# Substitutions in a minibinder against an NTP transferase domain

The target was an NTP transferase domain-containing protein from an Acidimicrobiia bacterium. Its site spanned two neighbouring helical stretches, where small and aliphatic side chains lay among acidic ones, and the adjoining loops. All structures and binding changes described here were predicted computationally, and none was measured in the laboratory.

Target sequence: MSTVGLIVAGGDSTRMGRDKASVEIAGRTFVSWVADALSVVADRIVVAGRSATVDGFETIPDPDFSVRGPLAGLAALAGTAPTERVTLVVAIDQPFVRAETLALLQAHCDDLPVVPVDDGTRQVTCMAYPSGLLHAASEEAGAGGSLQTLLERVGCVEVTEQMWAEWGEDGRSWRSLDTPDDVAHAIEVYGV

Starting binder, 64 residues: NERRREALFAFIELLILYLRGEITEEEFRERFEKLKEEYGPEGIGKYMEKQAARAIKYVYERRQ

Backbone model:
């Protein structure tokens, strides 16, 4: 059917004087790298956690709740009543997200969220979420809950390390780049 | 149905090969046309045609 890409950019983004959304790798912003990978599978892309446009992409602010991150982004998207069947969730600080991994997450997403597990941790910043469950994300966020509680309540398909390794994934798709040194190191490792 | 599911998995395998750089754009296009012939419009619909075009654009833009 159809897919919306949700780039999660909310939170304490400016405490170090530079917005992560404006950080560049090889002359391209984080948002541009993430959006390019999403463009293979998504019909439209929305940046959550921003009021003004980011590099021309549609934005939605986080809802006025206490929750942050992917749950807040899903709740914000729910408020727009999207018509797409699947939401792909990617954090803006994960510019090495693989288009291949996104395609496979989408393909496995039917009625339940599809979430990679790496070293025992659900990678909720790189997942597929069925849009039919956006109402549940909105309800959980409004109750001050958590993404962990939401996933326990609605269930999810966990993609094990054995499975995503067979996809050719090595964990780069959910690798967060937090500092300029992280960016420089990642360029050397991934050859961009 | 079963035929649509087969078509989806065959398309995803082909897409992954291309995104990894294991086949050329010419080979990707040729194999995609063969999938469209094998499965017909019920198996390989407009969504997969859009994804194929998006993948070609994505790989081209990464080279710049």
């Amino acid at each position: 059917m159809s897919t919306v890409g949700l780039i999660v950019a909310g939170g304490d983004s400016t405490r170090m004087g530079r917005d992560k959304a404006s950080v560049e790798i090889a002359g391209r912003t984080f948002v541009s790298w993430v959006a390019d990978a999403l463009s293979v599978v998504a019909d439209r892309i929305v940046v959550a956690g921003r009021s003004a446009t980011v590099d021309g992409f549609e934005t939605i602010p986080d809802p006025d709740f206490s929750v942050r991150g992917p749950l807040a982004g899903l709740a914000a998207l729910a408020g727009t009543a999207p018509t797409e069947r699947v939401t792909l969730v990617v954090a803006i600080d994960q510019p090495f997200v693989r288009a291949e991994t996104l395609a496979l997450l989408q393909a496995h997403c039917d009625d339940l969220p599809v979430v990679p597990v790496d070293d025992g941790t659900r990678q909720v910043t790189c997942m597929a979420y069925p849009s039919g469950l956006l109402h549940a994300a909105s309800e959980e966020a409004g109750a001050g809950g958590s993404l962990q509680t939401l996933l326990e309540r609605v269930g999810c398909v966990e993609v094990t390390e054995q499975m995503w390794a067979e996809w050719g994934e090595d964990g780069r798709s959910w690798r967060s780049l937090d500092t300029p040194d992280d960016v420089a190191h990642a360029i050397e490792v991934y050859g961009v | 149905n079963e035929r649509r599911r087969e078509a989806l998995f065959a398309f995803i395998e082909l897409l992954i090969l291309y995104l990894r750089g294991e086949i050329t754009e010419e080979e990707f296009r040729e194999r995609f046309e063969k999938l469209k012939e094998e499965y017909g419009p019920e198996g390989i619909g407009k969504y997969m045609e859009k994804q194929a075009a998006r993948a070609i654009k994505y790989v081209y833009e990464r080279r710049q």

From binder helix 1, I12, I16 and L19 covered target A99, E100 and L104, while R20 hydrogen-bonded to the backbone of target W167. From helix 3, Y47 met target M1 and Q106, and R54 and Y58 lay along target D36 to D43. Each step modified the current lead, the best design so far, and was compared with it. Substitutions always refer to the binder.

## R54E

R54E scored below the starting design. The arginine had rested on target S39 and V40 and formed a salt bridge with D43, whereas the variant could not be placed reliably. Glutamate would probably repel that aspartate.

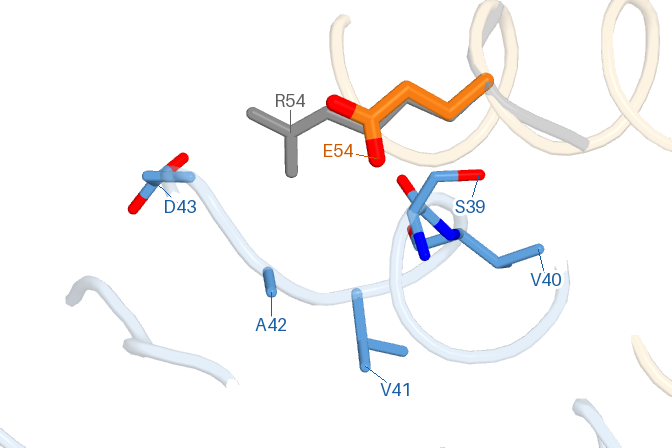
R54E overlaid on the earlier pose near target S39, V40 and D43, with the old side chain gray, the new one orange and target residues blue. The close-ups each come from a single predicted structure, whose polar contacts are dashed; some don't hold up in repeat predictions, and the text doesn't count them.

## I16F

I16F was expected to hurt binding. Isoleucine had packed against target E100 and L104, and phenylalanine left the binding mode uncertain. A rigid ring may have been too bulky between the helices.

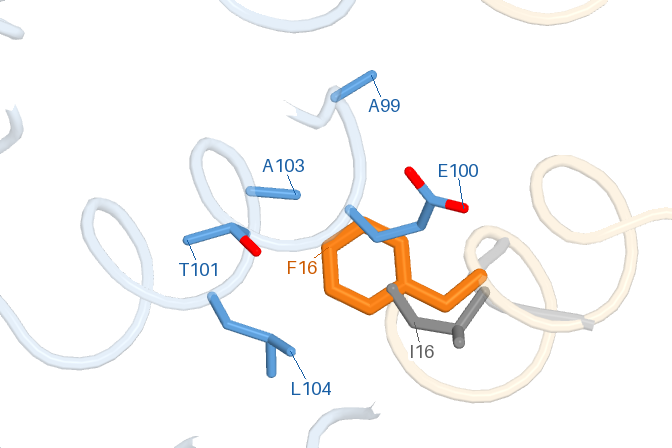
I16F superposed on the earlier pose beside target E100 and L104.

## Y58Q

With Y58Q, the design scored below the lead. Tyrosine had covered target D36, A37, V40 and A99. No dependable complex emerged with glutamine, which presumably offered too little nonpolar surface for this patch.

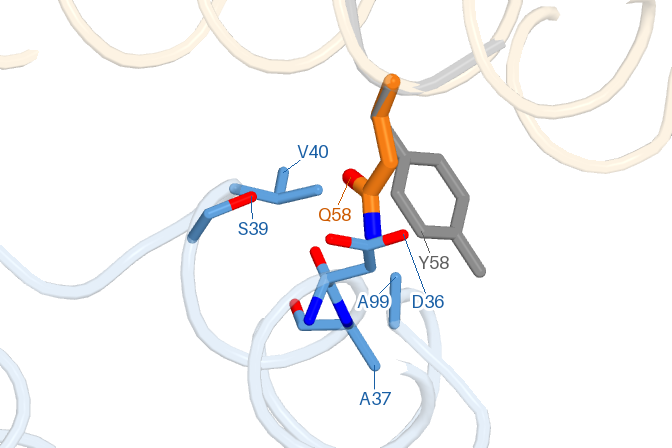
Y58Q on the earlier pose, with target D36, A37, V40 and A99.

## L19Q

L19Q also scored below the starting design, which remained the lead. Leucine had lain against target A99 and E100, and the variant had no well-defined placement. Burying a polar amide there was plausibly costly.

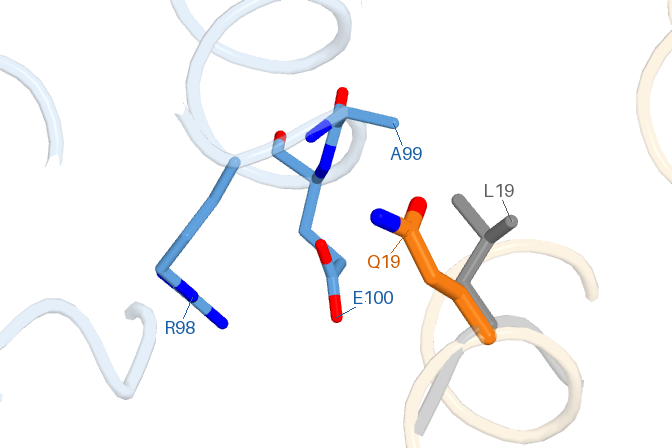
L19Q overlaid on the earlier pose near target A99 and E100.

## Y47D

Y47D scored far above the lead and replaced it. Tyrosine's packing on target M1 and hydrogen bond to Q106 disappeared, and aspartate sat near the like charge of target D43, so local contacts did not explain the gain. Removing the ring may have let the binder settle differently: its I12 now reached target A107, and its Q51 bonded to the backbone of target V41.

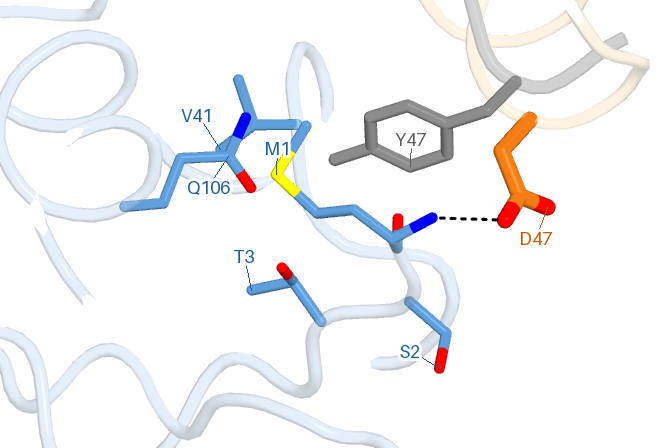
Y47D beside target M1, S2, V41 and Q106.

## L19M

L19M was expected to hurt. Methionine touched the same target residues as leucine did in the current lead: V40, A99 and E100. The contacts offered no explanation, although leucine's branched, less flexible shape may have fitted better.

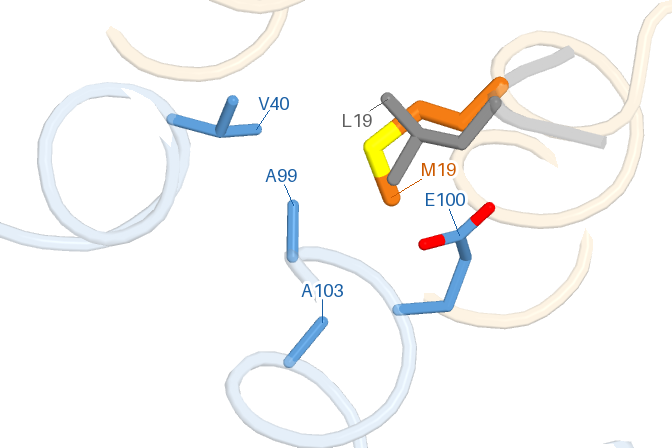
L19M among target V40, A99, E100 and A103.

## F9L

F9L, in helix 1, scored far below the current lead. Phenylalanine had packed on target A107 and H108, but leucine only grazed A107, and binder I12 lost target L104. New helix 3 contacts, including a salt bridge from R62 to target D36, did not compensate. The ring's reach apparently helped seat helix 1.

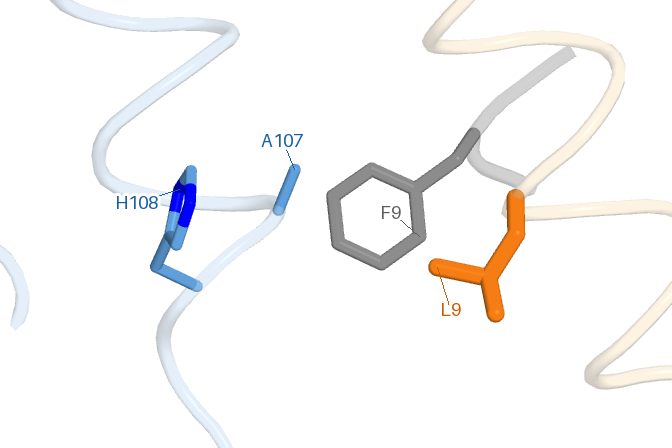
F9L next to target A107 and H108.

## I12L and Q51N

Together, I12L and Q51N were expected to hurt considerably. Leucine kept target A107 but lost L104, and the shorter amide shifted its backbone hydrogen bond from target V41 to V40. Binder F9 also lost target H108, and R54 its salt bridge. Neither substitution could be blamed individually.

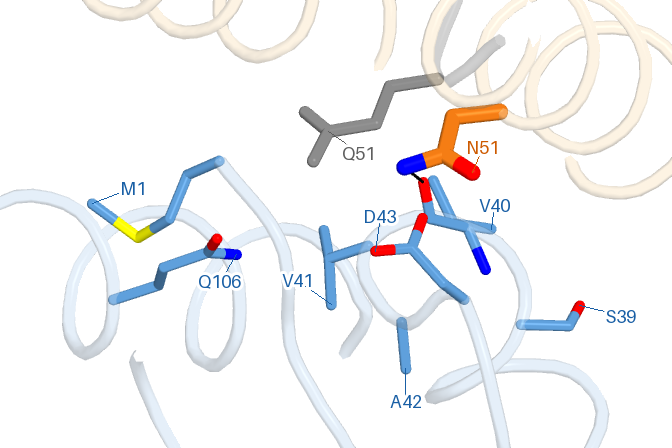
Q51N near target V40, V41 and D43.

## Y58T

Y58T fell far below the lead in score. Tyrosine had spanned target D36, V40 and A99, and the threonine variant could not be positioned with confidence. Like glutamine, threonine lacked the broad ring that seemed to bridge the two target helices.

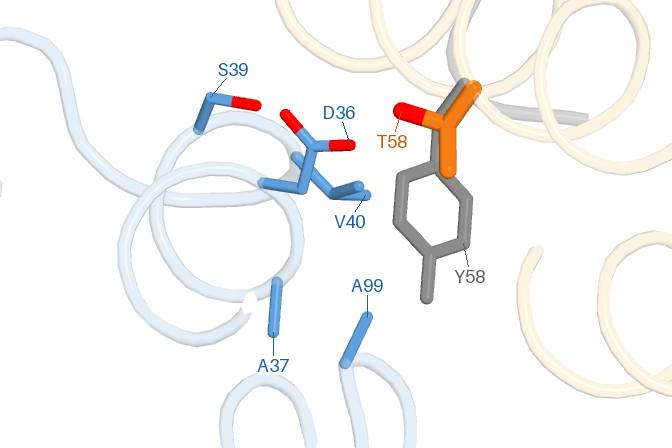
Y58T with target D36, V40 and A99.

## R54M

A large penalty in binding was predicted for R54M, which scored far below the lead. Arginine had supplied packing, a hydrogen bond to the backbone of target A42 and the D43 salt bridge. Methionine gave no trustworthy complex, suggesting that length could not replace polar interactions here.

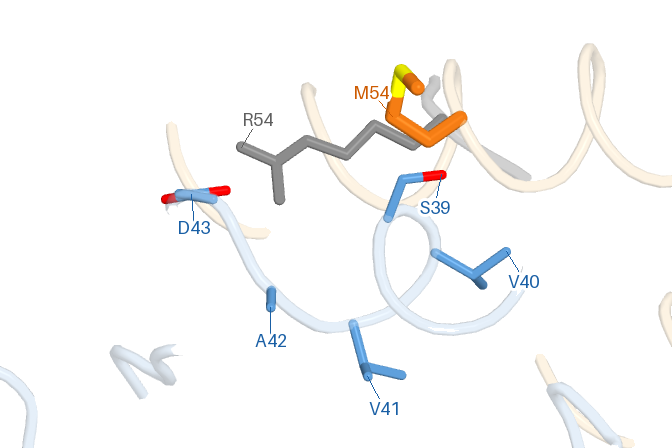
R54M alongside target S39, V40, A42 and D43.

## L8K

L8K, in helix 1, was expected to help and was carried forward with Y47D. Leucine had touched only target M1. Lysine kept that contact, packed on A107, hydrogen-bonded to its backbone and formed a salt bridge with D110. Its amine probably suited this polar edge where the target helix ended.

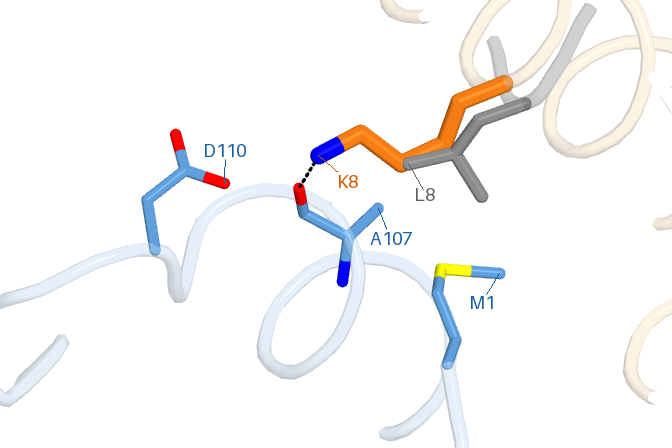
L8K with target M1, A107 and D110.

## K8M and Q51R

The pair K8M and Q51R scored far below the new lead. Methionine retained only target M1, while arginine traded glutamine's hydrogen bond to target Q106 for bonds to the V40 and V41 backbone. Binder F9 lost target A107 and H108, and I12 lost L104. Helix 1 seemed to have loosened, though either substitution could have been responsible.

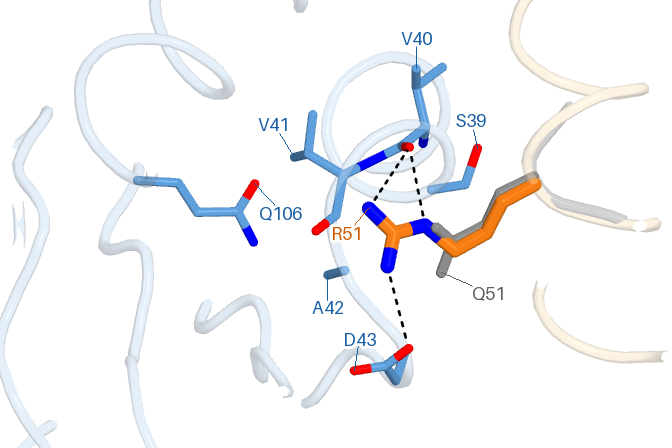
Q51R near target V40, V41 and Q106, with the old binder laid onto the new pose.

## Q51M and R54N

Combining Q51M with R54N scored above the lead, and both were retained. Methionine stayed on target V41 without the Q106 hydrogen bond. Asparagine kept the packing on target V40 and the bond to the S39 backbone, while binder K50 took over the D43 salt bridge. Position 54 may therefore have needed a hydrogen-bond donor, which glutamate and methionine lacked, more than a charge. The two contributions could not be separated.

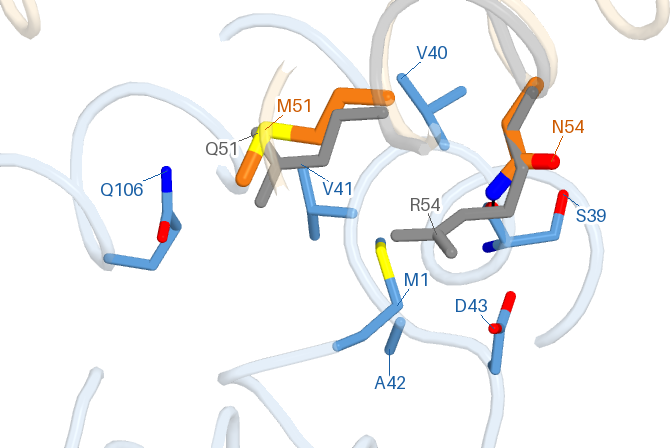
R54N and Q51M beside target S39, V40, V41 and D43.

## K8E and D47N

K8E with D47N was expected to hurt substantially. Glutamate touched only target M1, giving up A107 and D110, which it would likely repel. Aspartate had packed on target M1 and S2 and bonded to the S2 backbone, whereas asparagine bonded only to that of M1. Binder F9 and I12 again lost packing. Charge reversal was a plausible but unisolated cause.

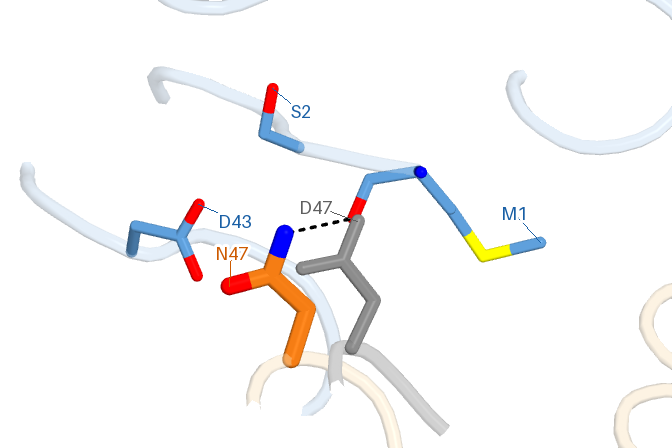
D47N near target M1, S2 and D43.

## K8W and L19H

The variant carrying K8W and L19H scored far below the lead. It surrendered lysine's bonds to target A107 and D110, put a polar ring where leucine had covered target V40, A99 and E100, and yielded no convincing arrangement. Either change might have sufficed.

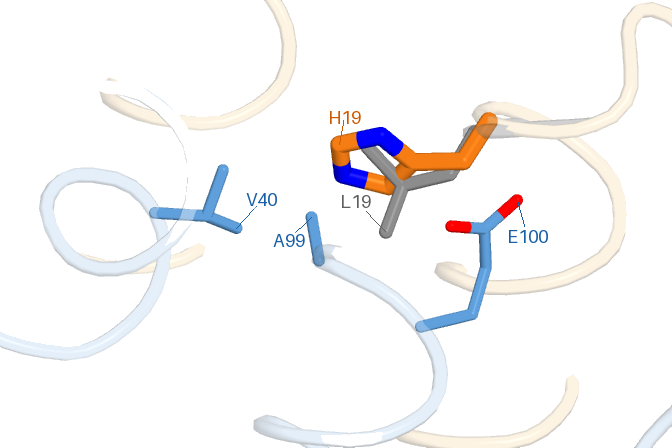
L19H superposed on the earlier pose with target V40, A99 and E100.

## The resulting design

The best design carried L8K, Y47D, Q51M and R54N. It scored far above the start, and its interface was predicted with confidence.

Final sequence: NERRREAKFAFIELLILYLRGEITEEEFRERFEKLKEEYGPEGIGKDMEKMAANAIKYVYERRQ

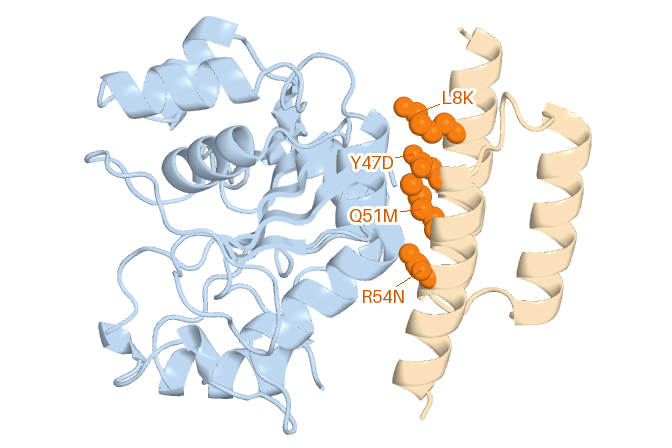
The final complex, with the target pale blue, the binder pale orange and side chains differing from the start as orange spheres.

## What the target wants from a binder

The predictions favored a hydrophobic centre with polar edges. Binder I12, I16 and L19 supplied branched aliphatic packing along target A99 to A107, flanked by aromatic F9 on target A107 and H108 and Y58 on target D36, V40 and A99. At the edges, they favored lysine at binder position 8 facing target D110, and aspartate over tyrosine at 47. Methionine at 51 and asparagine at 54 were supported only as a pair, with binder K50 meeting target D43.

The predictions argued against replacing either aromatic with a smaller residue, a ring at 16, glutamine or methionine at 19, and glutamate or methionine at 54. More tentatively, since it was only removed alongside other substitutions, they also argued against giving up the lysine at 8.